The target is a single-stranded DNA-binding protein from Bacillaceae. Its site comprises an exposed strand edge, a largely hydrophobic sheet face, and a neighbouring helix and loops.

Target sequence: MLEQNGFNKTFQRNLICGYLAKDPDLKFLPDGKAVCNFGLVVNRGNGKGADYIPSVAWESKARAIADNCVKGSLIMIEGNIRSSKFKDSEDRDQFQLQFEVAGGNGLLIFMNNKKDISNSNESEGDSN

Starting minibinder, 69 residues: SREAYERARRAKRQARRDFERAVREARGSAKVSRLGPDDYIVITDNEDVSRAYFRLSLARIAVEFEAAQ

Co-folded model of the target and the binder:
């Protein structure tokens, strides 16, 4: 029975692709560590609204987002959903969730405003 | 199982080779920074690059799943 399950650890694998809700805000901790708090907007499909995903990136990924993204930029992030606990105004335990961009895993920025030419050639009907 | 894990690792190596090829063929329309063996920052408008990177991400996740078995 226990041996049939095969798992002896828990894990997360999270991959989301969304648009930045506003310009990224790069900050530095007292020790110089870079941090970027941002939000991703992820559409639910079929026009059923969107989800806002609070997110954080560190160091090189924080810098890459701040240097290359603006409100509306499309990125794909991999990472871990982290919970944190706090007390609300009624002294009740509350949780919030945040997507932390993982070290050791990738960051993809789809659009970069580095293309100053507005004439983009997209071949939508071409092969895959 | 050990065989499934090894198959997943081989698939990951192939996906990485495909990704690296796509980046080379993009001829500068992709900016890639490598922070570690599987740790990339990819900035691109090239569909071949972004698709190859997505496939590499999936292959890495498959390796991690098999390692957790």
């Amino acid at each position: 029975m226990l041996e049939q399950n095969g798992f002896n650890k828990t894990f997360q694998r999270n991959l989301i692709c969304g648009y930045l809700a506003k310009d990224p805000d790069l900050k530095f901790l007292p020790d110089g560590k870079a941090v970027c708090n941002f939000g991703l907007v992820v559409n639910r499909g079929n026009g059923k609204g969107a989800d806002y995903i609070p997110s954080v990136a560190w160091e090189s990924k924080a810098r890459a987002i701040a240097d290359n993204c603006v409100k509306g930029s499309l990125i794909m992030i991999e990472g871990n959903i982290r919970s944190s606990k706090f007390k609300d105004s009624e002294d009740r335990d509350q949780f919030q969730l945040q997507f932390e961009v993982a070290g050791g895993n990738g960051l993809l920025i789809f659009m970069n405003n580095k293309k100053d030419i507005s004439n983009s050639n997209e071949s939508e009907g071409d092969s895959n | 199982s050990r065989e499934a894990y090894e198959r997943a690792r081989r698939a990951k190596r192939q996906a990485r080779r495909d990704f690296e090829r796509a980046v080379r063929e993009a001829r500068g329309s992709a900016k890639v920074s490598r922070l570690g063996p599987d740790d990339y920052i990819v900035i691109t408008d090239n569909e071949d690059v972004s698709r190859a990177y997505f496939r590499l991400s999936l292959a890495r996740i498959a390796v991690e799943f098999e390692a957790a078995q």

All structures and binding outcomes described here are computed rather than measured.

The binder's second strand pairs with target Leu107 and Ile109, while its second helix crosses the sheet toward target Arg13 and Phe11. Below, residues belong to the binder unless labelled as the target's.

## Variant 1: position 42

This variant has phenylalanine in place of Val42, which pairs with the target strand and rests on target Leu108. Our model suggests that the substitution hinders recognition of the target, so the starting design remains the parent, the best design so far. Phe42 keeps the same contacts and Ala68 gains one with target Phe11, leaving the decline unexplained.

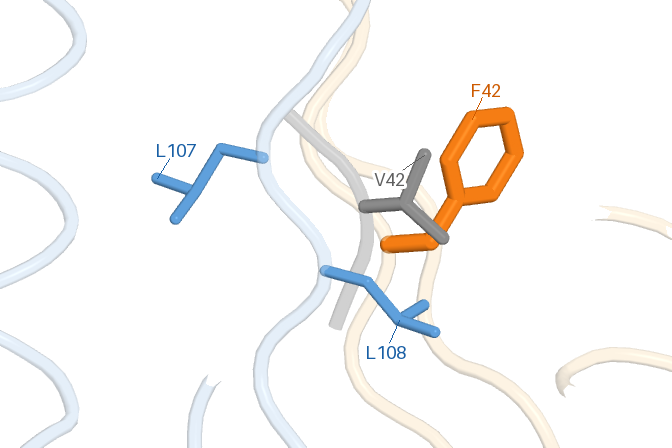
Phenylalanine (orange) in place of Val42 (gray), with target Leu107 and Leu108 in blue. Here and below, any dashes link polar atoms that lie close in one sampled model; only those that persist from model to model count as bonds in the text.

## Variant 2: positions 35, 60, 61 and 65

The substitutions are threonine in place of Leu35, tyrosine in place of Arg60, and valine in place of both Ile61 and Phe65. Arg60 forms a salt bridge with target Glu78 and a hydrogen bond with target Asn105; the others touch target Ser60, Arg13 and Phe11, respectively. For binding, the set is predicted to be harmful, and it is dropped. Tyr60 lies against target Arg13 without those polar bonds, and Val65 has no lasting contact. Either loss could contribute.

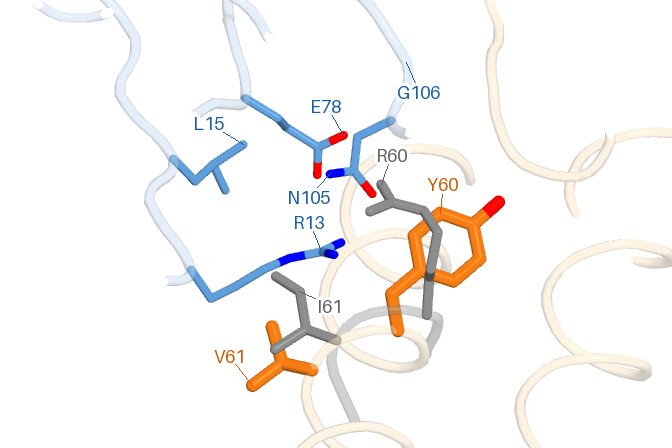
Tyrosine in place of Arg60 and valine in place of Ile61, with target Arg13, Glu78 and Asn105.

## Variant 3: position 64

Here arginine stands in place of Glu64, a helix residue salt-bridged to target Arg13. Given this substitution, the variant is expected to roughly equal the parent in binding, and the parent stays. Arg64 hydrogen-bonds to the backbone of target Asn8 and Thr10, perhaps offsetting repulsion from target Arg13.

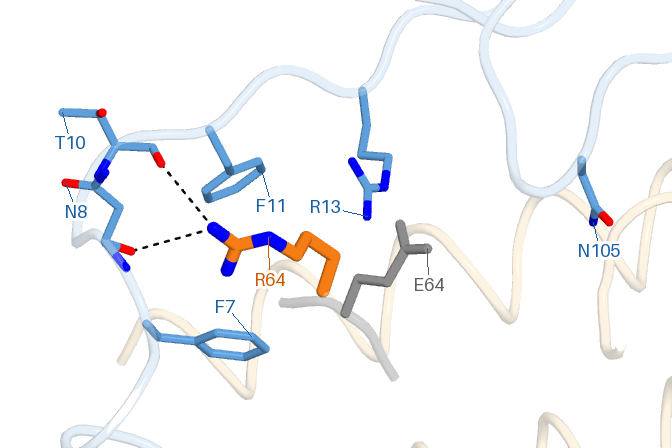
Arginine in place of Glu64, with target Asn8, Thr10, Phe11 and Arg13.

## Variant 4: positions 39 to 42

The second strand receives tyrosine in place of Asp39, glutamate in place of Tyr40, serine in place of Ile41 and methionine in place of Val42. Asp39 salt-bridges target Lys61, Ile41 meets the target helix, and the other two pair with the target strand. In our computational screen, the set is predicted to weaken binding greatly, and it is discarded. No reliable arrangement of the complex emerges, and no single substitution can be blamed.

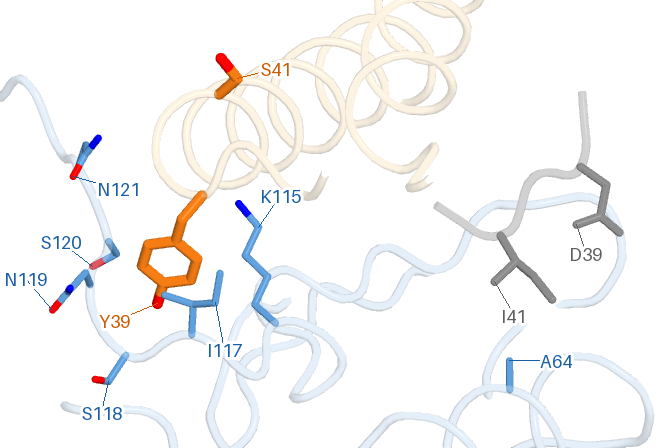
Serine in place of Ile41 and tyrosine in place of Asp39, overlaid on the parent's pose, with target Ala64, Lys115 and Ile117.

## Variant 5: positions 41 and 50

This variant carries glutamate in place of Ile41, which sits among target Ser60, Lys61, Ala64 and Leu107, and isoleucine in place of Ser50, a helix residue touching target Phe110. Our model suggests that the pair severely hinders recognition, so the parent stands. The binder cannot be placed with confidence. Burying a charge or crowding target Phe110 might be responsible.

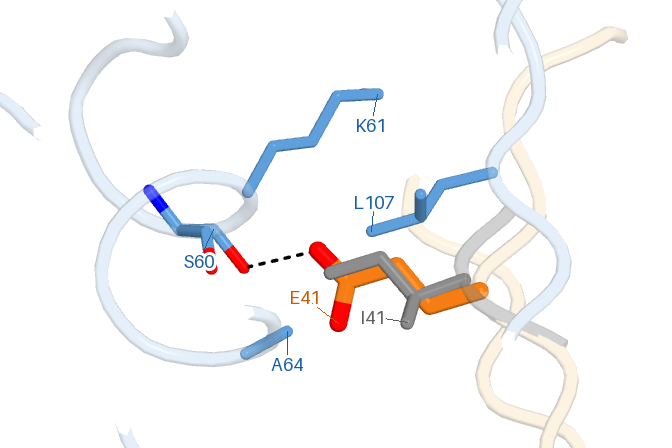
Glutamate in place of Ile41, with target Ser60, Lys61, Ala64 and Leu107.

## Variant 6: positions 53 and 69

The substitutions are phenylalanine in place of Tyr53 and isoleucine in place of Gln69. From the helix, Tyr53 covers target Met76, Gly106 and Leu108 and hydrogen-bonds to that glycine's backbone; terminal Gln69 has no stable partner. For binding, the pair is predicted to be beneficial, and this variant becomes the parent. Phe53 keeps the packing without the hydrogen bond, and Ile69 stays free. The nonpolar patch may prefer a ring without a hydroxyl, although neither substitution is tested alone.

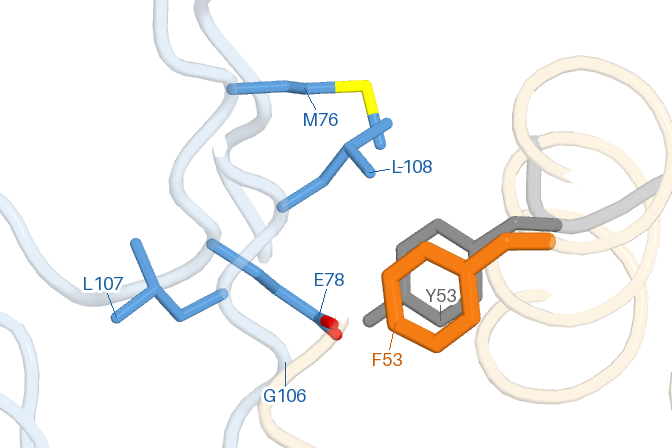
Phenylalanine in place of Tyr53, with target Met76, Gly106 and Leu108.

## Variant 7: position 41

Arginine is introduced in place of Ile41, between the target helix and target Leu107. Given this substitution, the variant is expected to fall far short of the parent in binding, and it is set aside. The model finds no dependable binding mode, possibly because a long cationic side chain fits poorly beside target Lys61.

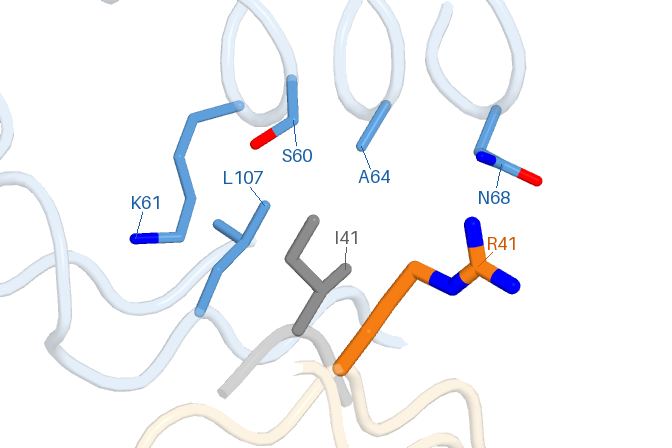
Arginine in place of Ile41, with target Lys61, Ala64, Asn68 and Leu107.

## Variant 8: position 41

Asparagine is introduced in place of Ile41, again where it touches target Ser60, Lys61, Ala64 and Leu107. In our computational screen, this is predicted to strengthen binding, and it is carried forward. Asn41 hydrogen-bonds to target Lys61, the Tyr40 backbone gains bonds to target Lys61 and Asn105, and Ser57 bonds to target Glu78, while Leu35 leaves target Ser60. A compact, neutral amide may let the strands pair more fully.

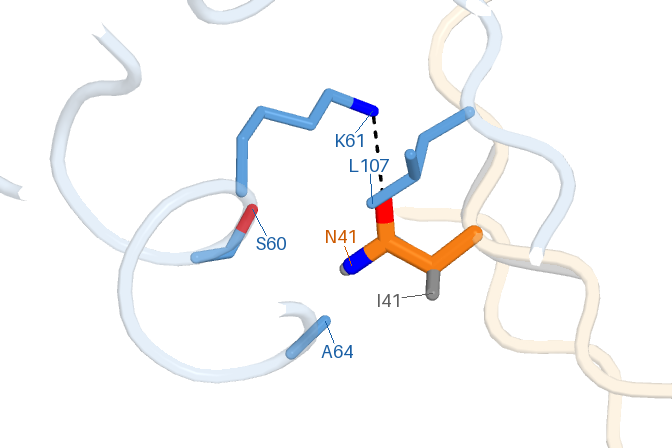
Asparagine in place of Ile41, with target Ser60, Lys61, Ala64 and Leu107.

## Variant 9: positions 43 and 53

This variant has tryptophan in place of Ile43, a strand residue against target Asn68, Ile109 and Met111, and lysine in place of Phe53, which covers target Met76, Gly106 and Leu108. Our model suggests that the pair strongly hinders recognition, and neither is kept. No trustworthy complex is obtained. Excess bulk at 43 and charge on a hydrophobic patch at 53 are both plausible causes.

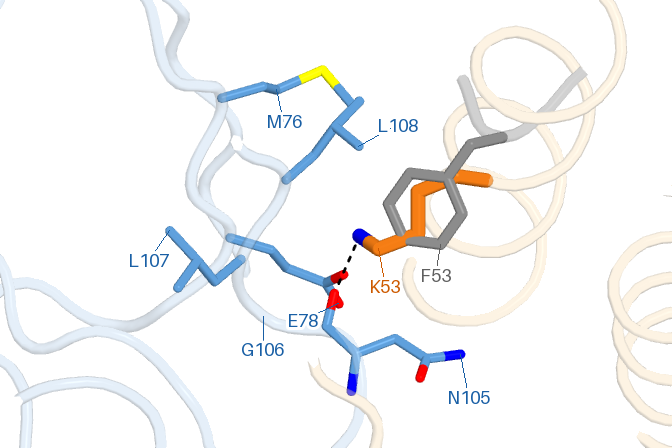
Lysine in place of Phe53, with target Met76, Glu78, Gly106 and Leu108.

## Variant 10: positions 54, 64, 65 and 69

The substitutions are valine in place of Phe54, isoleucine in place of Glu64, arginine in place of Phe65 and the original glutamine in place of Ile69. Phe54 contacts target Leu15 and Met76, Glu64 salt-bridges target Arg13, Phe65 meets target Phe11, and Ile69 grazes target Lys9. For binding, the set is predicted to be beneficial, giving a new parent. Val54 keeps target Met76, while Ser57 and Leu58 take up target Leu15. Ile64 and Arg65 lie against target Arg13 and Phe11, respectively. The smaller valine may let the helix settle onto the sheet, but its contribution is not isolated.

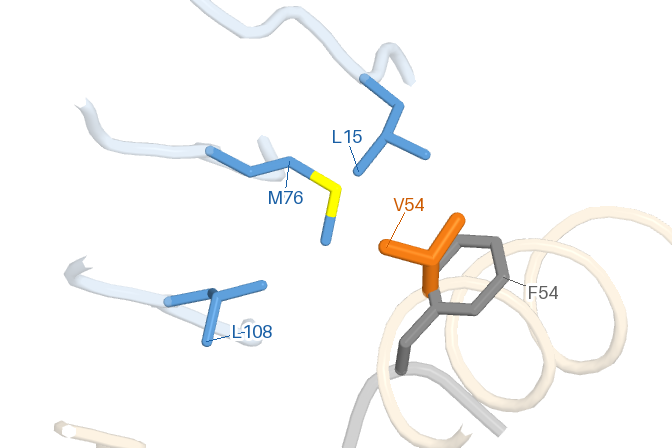
Valine in place of Phe54, with target Leu15, Met76 and Leu108.

## Variant 11: positions 5, 44, 45 and 53

This variant combines threonine in place of Tyr5, isoleucine in place of Thr44, leucine in place of Asp45 and serine in place of Phe53. Tyr5 has no persistent target contact, Thr44 pairs with target Ile109 and Met111, Asp45 touches that methionine, and Phe53 covers the hydrophobic patch. Given these substitutions, binding is expected to fall far below the parent's, and none is retained. The binder's placement is uncertain; losing the ring at 53 is one possible cause.

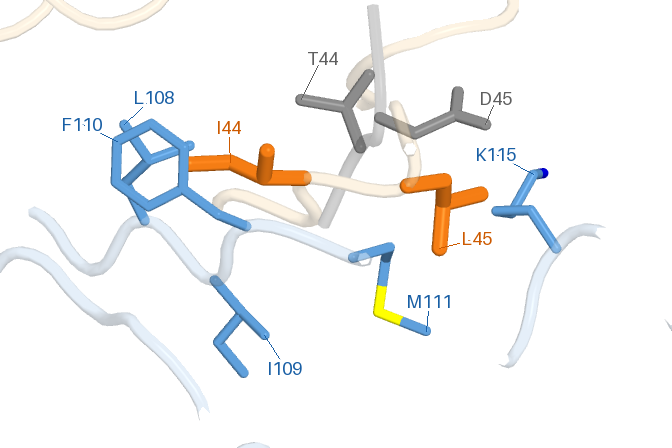
Isoleucine in place of Thr44 and leucine in place of Asp45, overlaid on the parent's pose, with target Ile109, Phe110 and Met111.

## Variant 12: position 40

Phenylalanine stands in place of Tyr40, whose backbone bonds to target Lys61, Asn105 and Leu107. In our computational screen, this is predicted to leave binding about unchanged, and Tyr40 stays. Phe40 loses only the bond to target Asn105. The hydroxyl probably matters little because this position engages through its backbone.

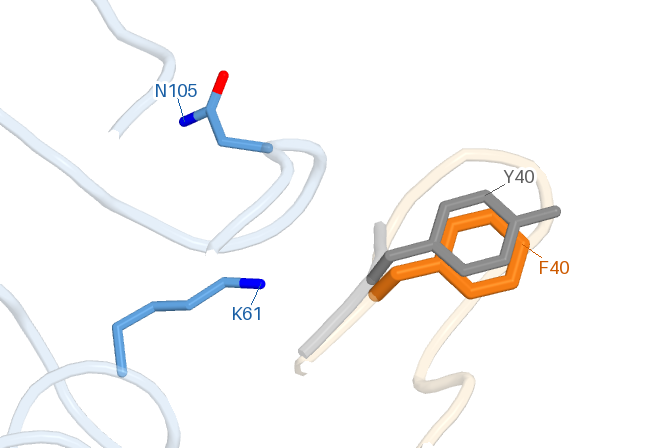
Phenylalanine in place of Tyr40, with target Lys61 and Asn105.

## Variant 13: positions 28 and 68

The substitutions are aspartate in place of Gly28, a loop residue without a regular target partner, and phenylalanine in place of Ala68, which touches target Phe11. Our model suggests that the pair hinders recognition, and it is dropped. Phe68 meets target Phe11 while Arg65 loses that contact. The ring may displace the arginine, or the loop may need glycine's flexibility.

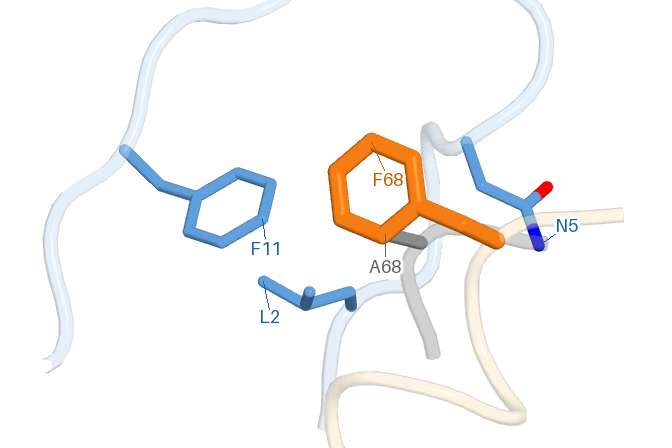
Phenylalanine in place of Ala68, with the parent overlaid on the new pose and target Leu2, Asn5 and Phe11.

## Variant 14: position 41

Tyrosine is introduced in place of Asn41, a hydrogen-bond partner of target Lys61. For binding, this is predicted to be very harmful, so Asn41 remains. Tyr41 reaches target Ala64 and Leu107 but gives up that bond, and the bonds from Asp39 to target Gly104 and from Tyr40 to target Asn105 also disappear. The large ring may pry this end of the strand away.

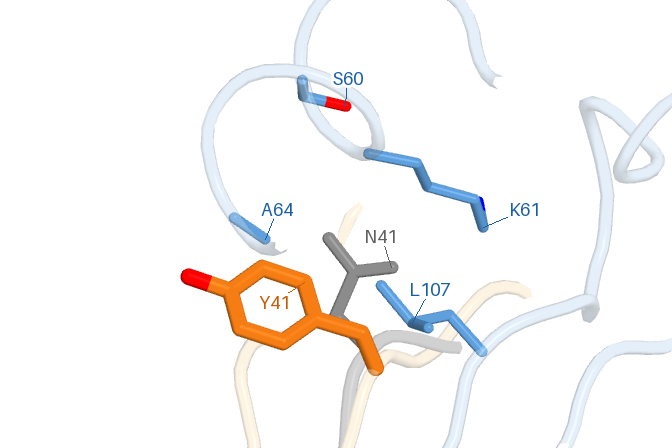
Tyrosine in place of Asn41, with target Ser60, Lys61, Ala64 and Leu107.

## Variant 15: positions 41, 54, 58 and 65

This variant has glutamate in place of Asn41, phenylalanine in place of Val54, methionine in place of Leu58 and phenylalanine in place of Arg65. The old residues contact target Lys61, Met76, Leu15 and Phe11, respectively. Given these substitutions, the variant is expected to fall short of the parent in binding and is not adopted. Glu41 salt-bridges target Lys61, but Tyr40 loses its bonds to target Lys61 and Asn105, and Met58 only brushes target Leu15. The added charge pair apparently does not compensate.

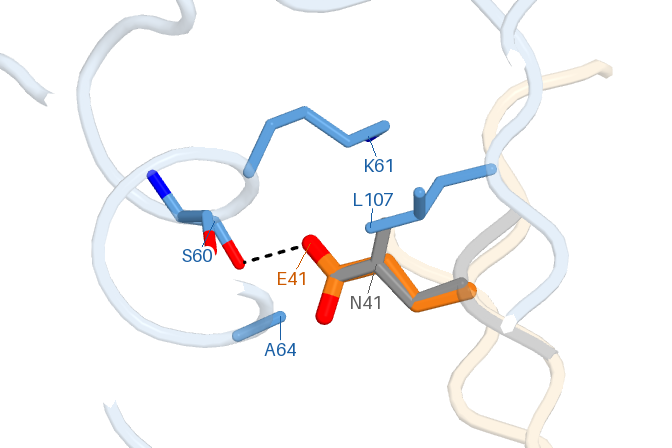
Glutamate in place of Asn41, with target Ser60, Lys61, Ala64 and Leu107.

## Variant 16: positions 39, 53, 61 and 69

The substitutions are glutamate in place of Asp39, methionine in place of Phe53, glutamine in place of Ile61 and phenylalanine in place of Gln69. Asp39 engages target Lys61, Gly103 and Gly104, Phe53 covers the hydrophobic patch, Ile61 meets target Leu15, and Gln69 skims target Phe11. In our computational screen, the set is predicted to weaken binding greatly, and the parent stands. Glu39 preserves the aspartate's contacts, but Met53 retains only target Leu108, Gln61 shifts to target Arg13 and Glu78, and Tyr40 loses backbone bonds. Poorer hydrophobic coverage and strand pairing may both contribute.

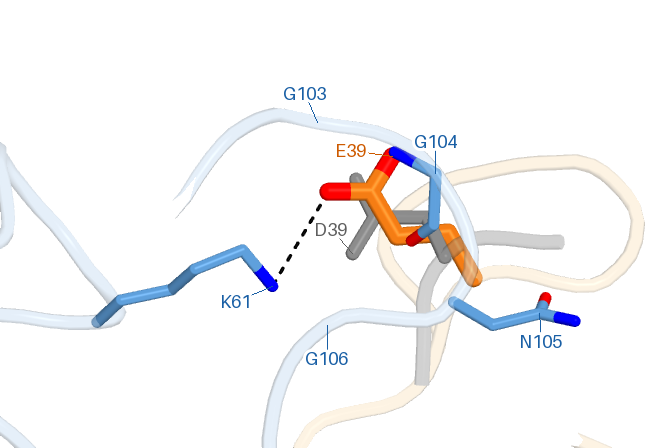
Glutamate in place of Asp39, with target Lys61, Gly103 and Gly104.

## The resulting design

Variant 10 is the best overall: SREAYERARRAKRQARRDFERAVREARGSAKVSRLGPDDYNVITDNEDVSRAFVRLSLARIAVIREAAQ

It differs from the start by Asn41, Phe53, Val54, Ile64 and Arg65. Its predicted binding is far better, and its interface is modelled with confidence.

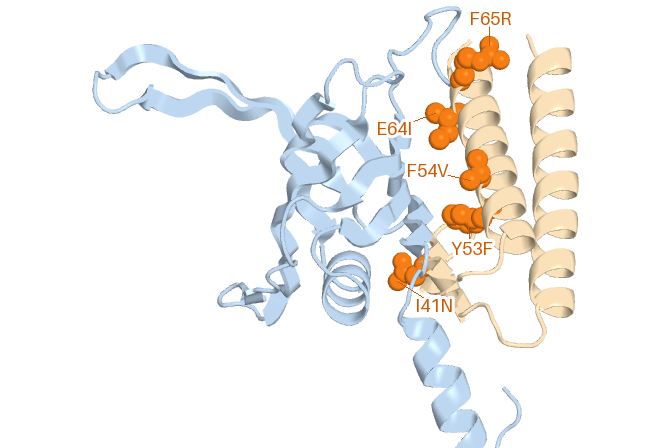
The final complex, with the target pale blue, the binder pale orange and side chains that differ from the start as orange spheres.

## What the predictions favor

The predictions favor a binder strand whose backbone at 40, 42 and 44 pairs with the target's edge from Asn105 to Met111. Along it sit an acidic residue at 39 for target Lys61 and modest aliphatic side chains at 42 and 43; tyrosine and phenylalanine serve about equally at 40. The clearest preference is for small, neutral, hydrogen-bonding asparagine at 41. Arginine or tyrosine there, and phenylalanine at 42, are each disfavored alone.

On the helix, the evidence comes mostly from combined substitutions. The favored arrangement puts phenylalanine at 53 over target Met76 and Leu108, a small hydrophobic residue at 54, and aliphatic residues at 58 and 61 against target Leu15. Arg60 pairs with target Glu78, position 64 tolerates varied chemistry, and Arg65 and a small residue at 68 share target Phe11. The predictions argue against removing the ring at 53, and against adding side-chain contacts at the expense of backbone pairing.